The target is an ABM domain-containing protein from Agromyces. The site is a largely helical surface with an adjoining strand, where exposed hydrophobic side chains lie among charged ones. The binder is an 89-residue minibinder.

Target sequence: MRRIGDCRTARDRRSLWAAPPSAPISSTRKWCDMAIKVIIEMKAQPGRRDELRRLLDDLVATRGRGRRGFLGSTRYEVLDDPDLLVEIADWDSVEARMEHLEDAMATNAFGPLAELMAEPFRVTVVSPLE

Starting binder: MDFLKVLLGIILVVRARMFGSDPEDSSKNEAKARSIAEENGAEEEFERFMRDLDGLDPESPSYYDALFNAAVRFLQRVRRKLRRRRRRR

Predicted complex (target, then binder):
């Protein structure tokens, strides 16, 4: 069951729960290595946007700062929607961000996020127009 | 409902999709996660979660986000179900 176009092609025959990430193999789509911005739109439960923002701040402080390829992020309020929060993050590559998401899946952040969010989030991965 | 067990089962399924696990191991992990969801009254939500996963494009640069989001959606459905049962008239 191999995914075509996956930035990762290393065979990870070990098991279980904690296979360490292999170095990526570069037979990849051209976007895997380019710098990107990630635009994440999150709608909080009514009145809980500040709680959501603080949870995300904690996650960045513990998981994102110093992560390989993470260049920083900024969070925005949406002026006509008090429950909506937008984050724009800069990453060196899609691959670096994929590694971050793999690590995030090893935490129990799902529960708190699902509690604070009113609906699933929306993600747009973009690169600059030349 | 043992929410932690259900969550761990979902996480195992998502990670198997991320790492491209062997088909037999993936099938076994999915069956285990399904059984846990059934034991905890969340079988319908689990089947929808699996349909959500199966509909995703593995070649998308946001594929991992979509996997994560499917897990979030699952948990939100389960929590709404539990809240309805506690407040049922």
């Amino acid at each position: 069951m191999r995914r075509i176009g996956d930035c990762r092609t290393a065979r990870d025959r070990r098991s279980l729960w904690a296979a360490p990430p292999s170095a990526p193999i570069s037979s990849t789509r051209k976007w895997c290595d380019m710098a990107i911005k990630v635009i994440i739109e999150m709608k909080a439960q009514p009145g809980r946007r500040d709680e959501l923002r603080r949870l995300l701040d904690d996650l960045v402080a513990t998981r994102g700062r110093g992560r390989r390829g993470f260049l920083g992020s900024t969070r925005y309020e949406v002026l006509d929607d008090p429950d909506l929060l937008v984050e724009i993050a800069d990453w060196d590559s899609v691959e670096a961000r994929m590694e971050h998401l793999e690590d995030a899946m090893a935490t129990n952040a799902f529960g708190p996020l699902a509690e604070l969010m009113a609906e699933p989030f929306r993600v747009t991965v973009v690169s600059p127009l030349e | 409902m043992d929410f932690l067990k259900v969550l761990l089962g979902i996480i195992l399924v998502v990670r198997a999709r991320m790492f491209g696990s062997d088909p037999e191991d993936s099938s076994k992990n999915e069956a285990k996660a399904r059984s846990i969801a059934e034991e905890n009254g969340a079988e319908e939500e689990f089947e929808r979660f699996m349909r959500d996963l199966d509909g995703l494009d593995p070649e998308s640069p946001s594929y991992y986000d979509a996997l994560f989001n499917a897990a979030v959606r699952f948990l939100q459905r389960v929590r709404r179900k539990l809240r309805r049962r506690r407040r049922r008239r």

At the start, the binder's fourth helix lies across target M98, L101, M105, F110 and F121, with help from its first helix and the loop around position 61. Each variant is built on the running best, initially this design. Every structure here, and every gain, loss or tie, is a computational estimate rather than a measurement.

Taken alone, the Y64W and F68Q variant may well bind far less tightly than the running best. Both positions are on the fourth helix, where Y64 rests on target M98 and L101 and hydrogen bonds to E102, and F68 covers M105, F110 and F121. Tryptophan lacks the hydroxyl, and glutamine brings a polar group to a greasy patch. Either could hurt, but the variant has no reliable pose to inspect.

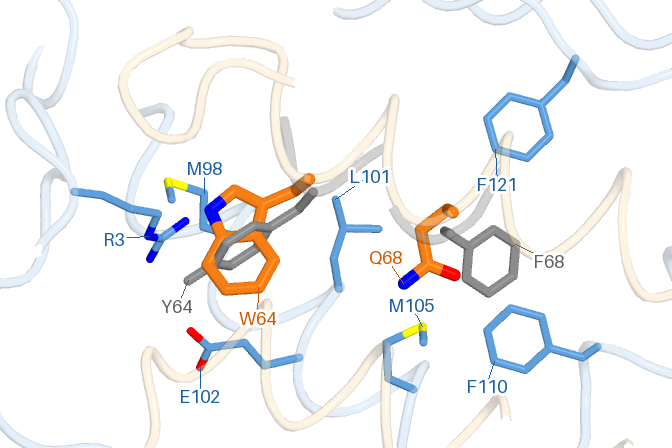
Y64W and F68Q laid onto the earlier pose near target M98, E102 and F110, with old side chains gray, new ones orange and target residues blue. In every panel, a dashed line is a polar contact in that particular model; the text follows the consensus of the predictions, so the two can differ.

With P61K, the binder likely ranks far below the running best. The loop proline sits against target W31, and with lysine no dependable binding arrangement emerges. A charged, flexible side chain may be a poor partner for this nonpolar spot.

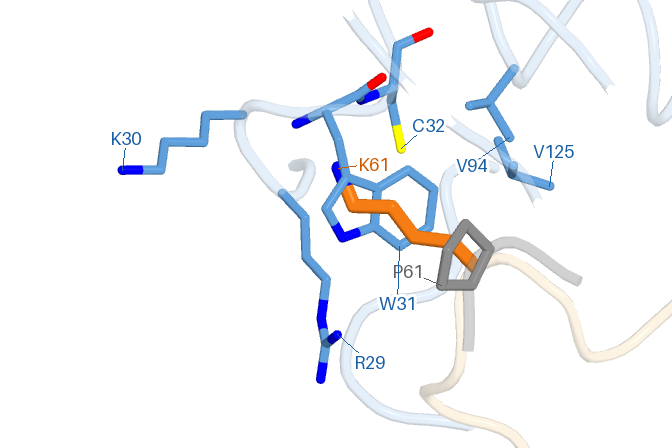
P61K laid onto the earlier pose, beside target W31, V94 and V125.

For V14Y, P58E and D65R together, the affinity prediction is a steep decline. On the first helix V14 touches target M105, while loop residue P58 has no lasting contact. D65, on the fourth helix, forms a salt bridge with target R97 and leans on V123. Reversing its charge could repel R97, though three mutations and an uncertain pose leave the cause open.

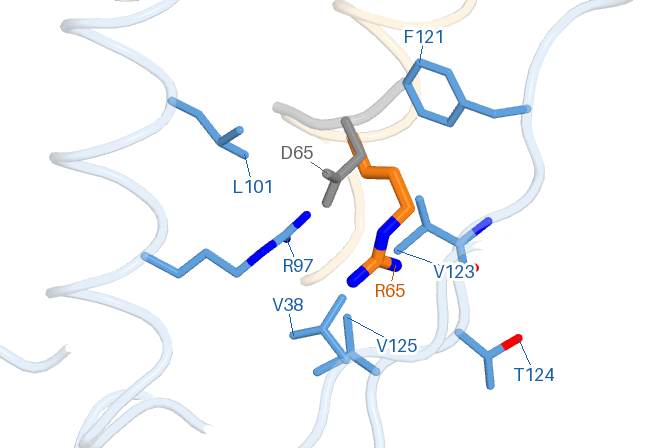
D65R laid onto the earlier pose, near target R97, F121 and V123.

Under R15Y and D65E, predicted binding is badly impaired. Binder R15, on the first helix, only grazes target E102, M105 and A106. Glutamate keeps the charge of D65 but reaches farther, which might spoil its fit against R97 and V123. The bulky tyrosine could equally be responsible, and the model does not settle on a pose.

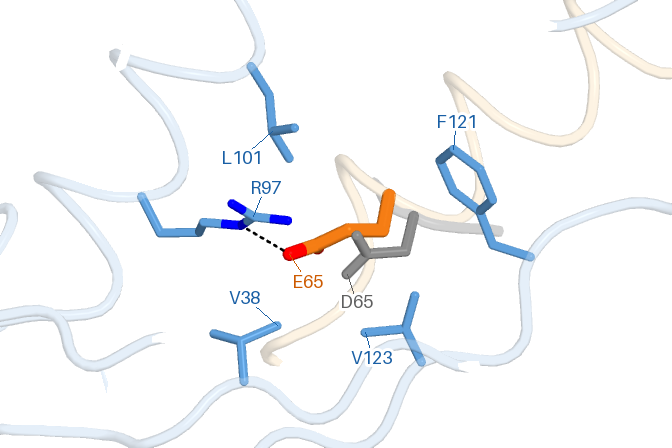
D65E with target R97, L101 and V123.

Y63A, F68V and N69S, all on the fourth helix, produce looser predicted binding than the running best. Y63 has no regular target partner, but F68 covers the hydrophobic patch, and N69 lies on target P120 and F121, hydrogen bonding to the latter's backbone. Shorter side chains may fail to reach these partners, although the variant cannot be placed with confidence.

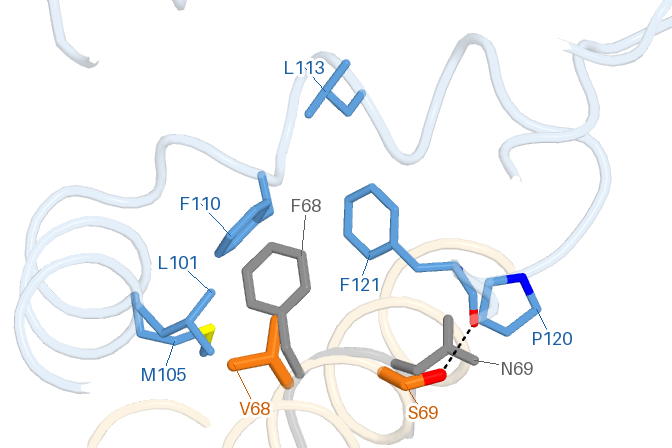
F68V and N69S with target M105, F110, P120 and F121.

Set against the running best, the P61F and N69Y variant is predicted to be far inferior. It puts a large ring where the binder meets target W31 and replaces the amide that bonds to the F121 backbone. Crowding and a lost hydrogen bond are both plausible, with no trustworthy pose to decide between them.

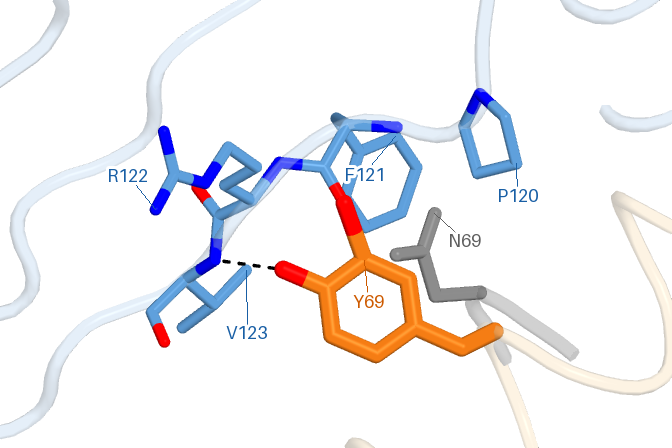
N69Y with target P120, F121, R122 and V123.

Taken alone, the P61I variant may well bind far more tightly than the running best. Where proline touches only target W31, isoleucine also reaches V94 and V125. A branched hydrocarbon seems to fill this nonpolar corner in a way that charged lysine does not. P61I is carried forward into the new running best.

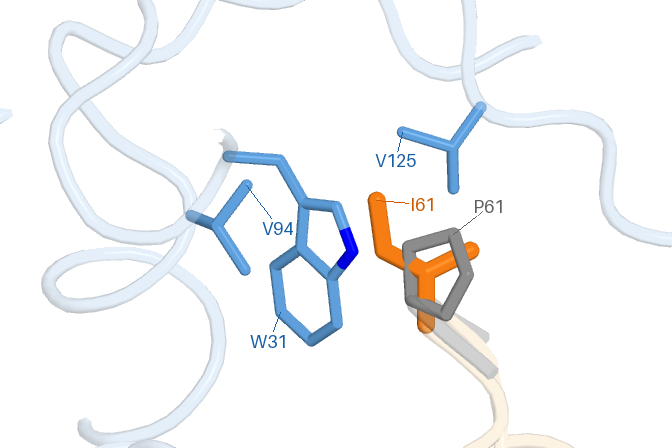
P61I with target W31, V94 and V125.

With F19K, the binder likely ranks alongside the running best. This first-helix position trades contact with target E102 for contact with M98. The binder shifts a little, bringing its I10 onto target F110 and its Y64 onto M105. The aromatic ring appears dispensable, but the running best stays as it is.

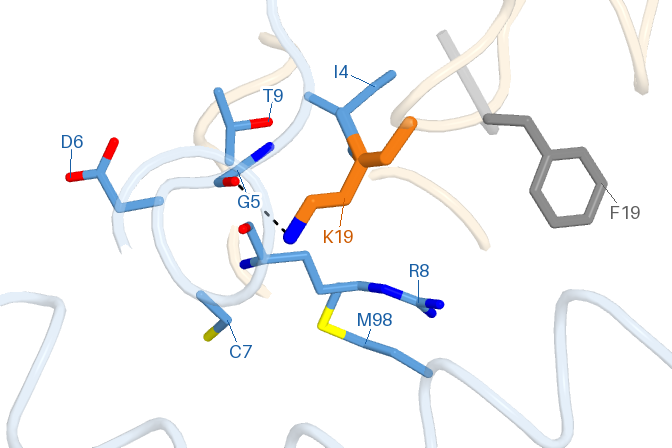
F19K with target R8 and M98.

The affinity prediction for R15W, F19Q and Y64R is a decline. Binder R15 now rests on target M105, which tryptophan only brushes. Q19 hydrogen bonds to target E102, and R64 forms a salt bridge with it while still touching M98 and L101. These sensible-looking polar pairings may not repay weaker packing, but no one mutation can be blamed.

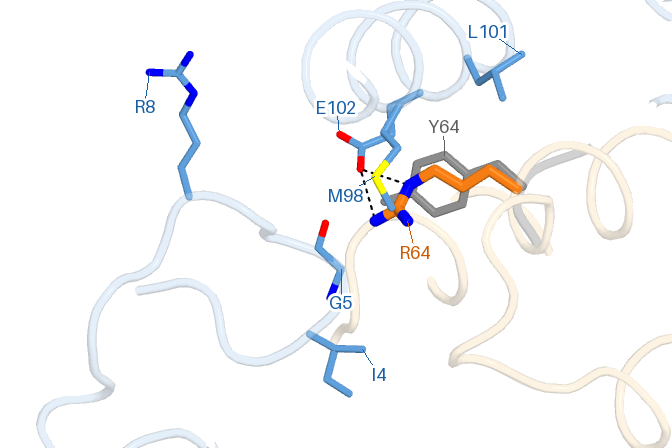
Y64R with target M98, L101 and E102.

Under V14Y and R73E, predicted binding is impaired. Tyrosine keeps valine's contact with target M105 and adds F110, while position 73 on the fourth helix stays on P120 despite its reversed charge. In a shifted pose, binder I10 also gains F110 and binder L67 gains M105. The added contacts do not explain the loss.

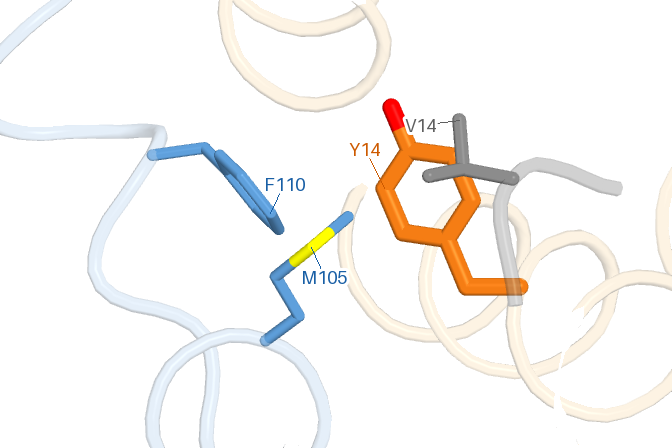
V14Y with target M105 and F110.

F68L and A71E, compared with the running best, produce looser predicted binding. The binder adopts a different pose. Position 68 leaves target M105, F110, L113 and F121 and only skims M98 and L101. Position 71, also on the fourth helix, leaves F110 for V94, M98 and a salt bridge with R97. One reading is that a charge is unwelcome against F110, though leucine's part cannot be separated out.

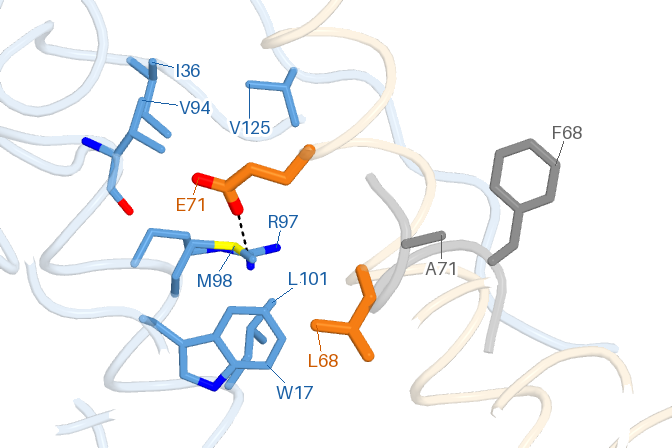
F68L and A71E, with the old binder laid onto the new pose, near target V94, R97, M98 and L101.

The E59H variant is set against the running best, and its predicted binding is indistinguishable. This loop position touches target G5 as glutamate and P20 as histidine, having paired with R29 in the starting design. Such changeable partners suggest a peripheral role, and the mutation is not kept.

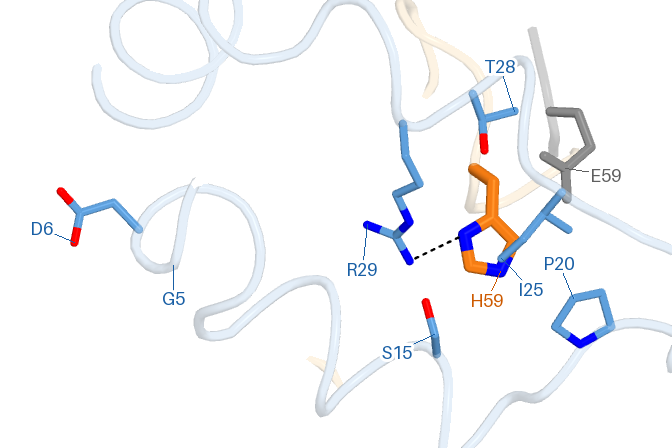
E59H with target G5, P20 and R29.

The F19R and Y64H variant may well bind as tightly as the running best. Arginine moves from target E102 to M98, and a shift in pose brings binder I10 onto F110. Histidine preserves tyrosine's packing and its hydrogen bond to E102, and also touches M105. A ring that can donate a hydrogen bond seems to serve at position 64, but neither mutation is retained.

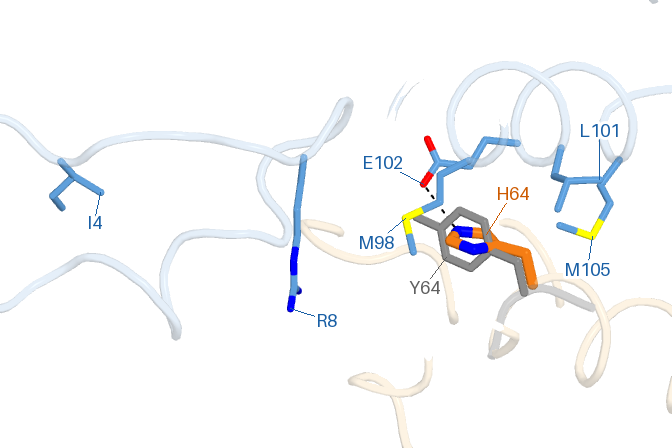
Y64H with target M98, L101, E102 and M105.

With F19K, S62T and A71L, the binder likely ranks above the running best. K19 stays against target E102, T62 gives the loop a new contact with V123, and L71 extends from F110 to A114. As the pose shifts, binder V14 gains F110 and binder R15 hydrogen bonds to the backbone of M105 and A106. Binder L7 and L75 lose F110, and Q76 stops packing against A114.

Since F19K alone was neutral, the gain may come from the added packing at positions 62 and 71, or from the combination. All three mutations join the running best.

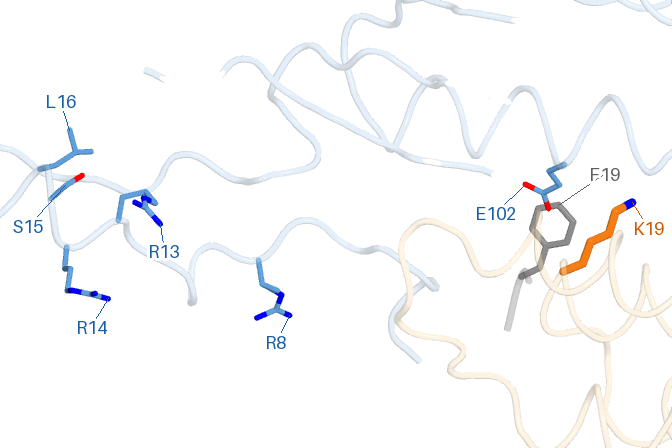
F19K with target R8, R13 and E102.

For F68I and L75Q, the affinity prediction is an improvement, in a different pose. Isoleucine retains target M105, F110 and F121, gives up L113, A114 and M117, and adds L101. Farther along the fourth helix, position 75 exchanges packing on A114 and E115 for a hydrogen bond to N108. A compact hydrophobe in the center and an amide at the edge may suit this arrangement together. Both are carried forward.

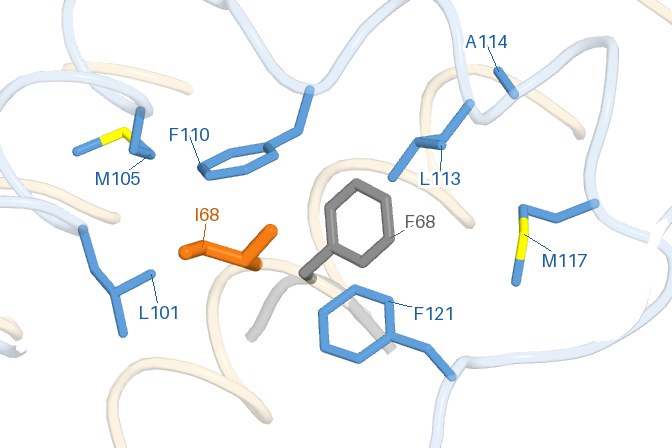
F68I with target L101, M105, F110 and F121.

Under V14L, S21E and E59D, predicted binding is preserved. Leucine touches target M105 as valine does, loop position 21 still has no steady partner, and the salt bridge from position 59 moves from target R8 to R29. Binder I11 swaps N108 for M105, while binder R15 loses its salt bridge to E102 and K19 its packing there. These changes appear minor or offsetting, and the running best stands.

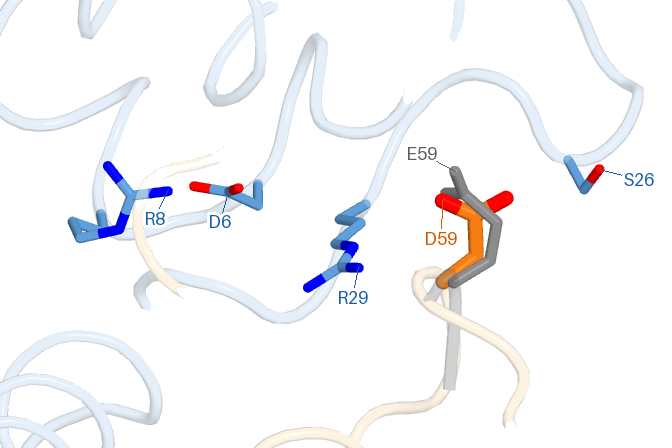
E59D with target D6, R8 and R29.

K19R, compared with the running best, produces looser predicted binding. Arginine keeps the salt bridge to target E102 but not lysine's packing against it, and binder R15 loses its own bridge. Meanwhile binder R17 and Y63 pick up target R3, and Y64 hydrogen bonds to E102. Similar losses at E102 were tolerated in the previous variant, so the contacts do not fully explain this decline.

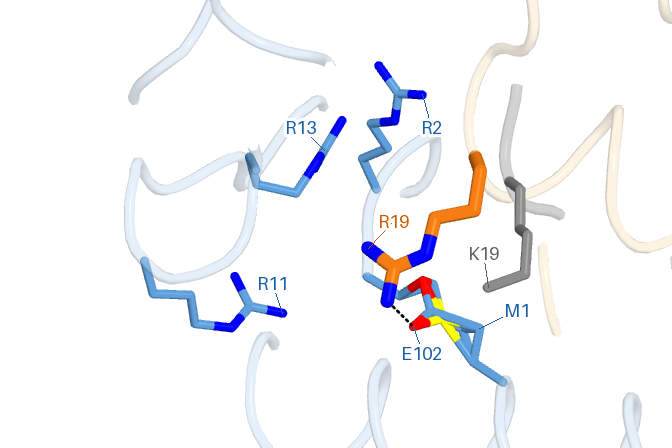
K19R with target R2, R11, R13 and E102.

Set against the running best, V14L, E59D and V72L give indistinguishable predicted binding. L14 stays on target M105, and D59 leaves R8 to touch R3. On the fourth helix, L72 keeps F110 while trading L113 and A114 for G111 and F121. Binder I11 again moves to M105, and R15 and K19 loosen their hold on E102. The slightly larger hydrophobes seem to be accommodated without benefit, and nothing is kept.

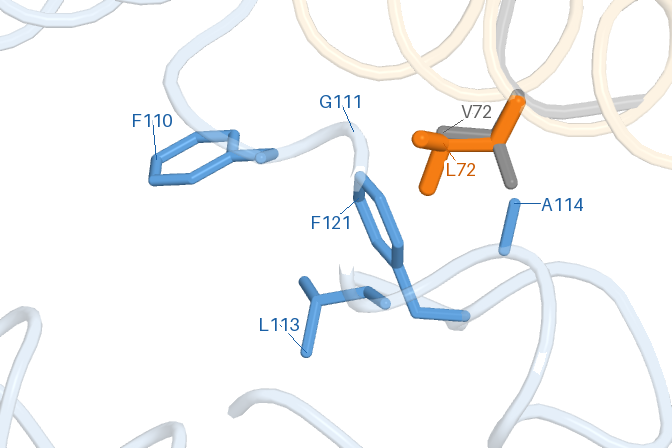
V72L with target F110, G111, L113, A114 and F121.

The S21E and Q76K variant may well bind as tightly as the running best. Position 21 remains without a consistent contact. On the fourth helix, lysine still lies against target A114 and hydrogen bonds to the M117 backbone, losing only glutamine's bond to the A114 backbone. A long hydrogen-bond donor may be enough here, and the running best is unchanged.

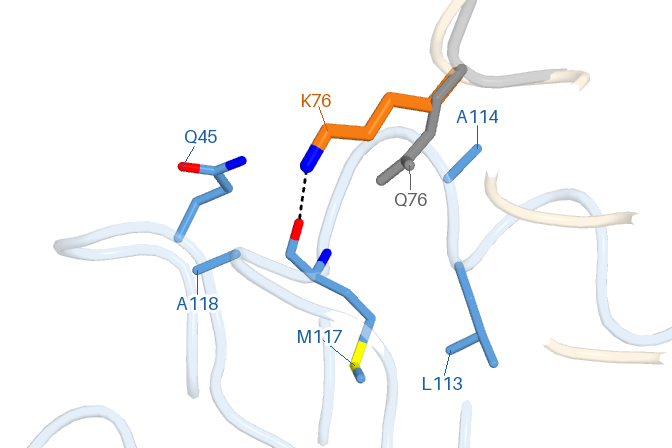
Q76K with target L113, A114 and M117.

The best design overall carries F19K, P61I, S62T, F68I, A71L and L75Q. It has a confidently modelled interface and is predicted to bind far better than the starting design.

Final binder: MDFLKVLLGIILVVRARMKGSDPEDSSKNEAKARSIAEENGAEEEFERFMRDLDGLDPESITYYDALINALVRFQQRVRRKLRRRRRRR

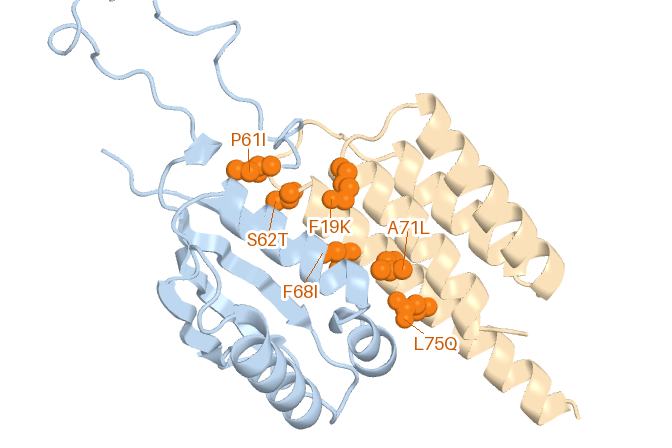
The final complex, with the target pale blue, the binder pale orange and side chains that differ from the start shown as orange spheres.

For this target, the predictions favor aliphatic side chains over the exposed hydrophobic surface. The clearest case is isoleucine at binder position 61, against target W31, V94 and V125. Binder I68, L71 and V72 cover the patch around target L101, M105, F110 and F121, with V14 and M18 also on M105 and T62 on V123. Position 64 appears to suit tyrosine or histidine over target M98 and L101.

Around that core, the favored design uses matched polar groups. Binder D65 pairs with target R97, R15 and K19 with E102, and R79 and R83 with E115. Amides at binder positions 69, 75 and 76 hydrogen bond to the target's F121 backbone, N108, and the A114 and M117 backbone, respectively. Positions 21 and 59 look permissive.

The predictions argue against lysine at position 61 and, in the final setting, arginine at 19. More tentatively, since these came in combinations, they discourage replacing D65 or N69, putting polar or charged groups at 68 or 71, and adding large rings at 14, 15 or 61.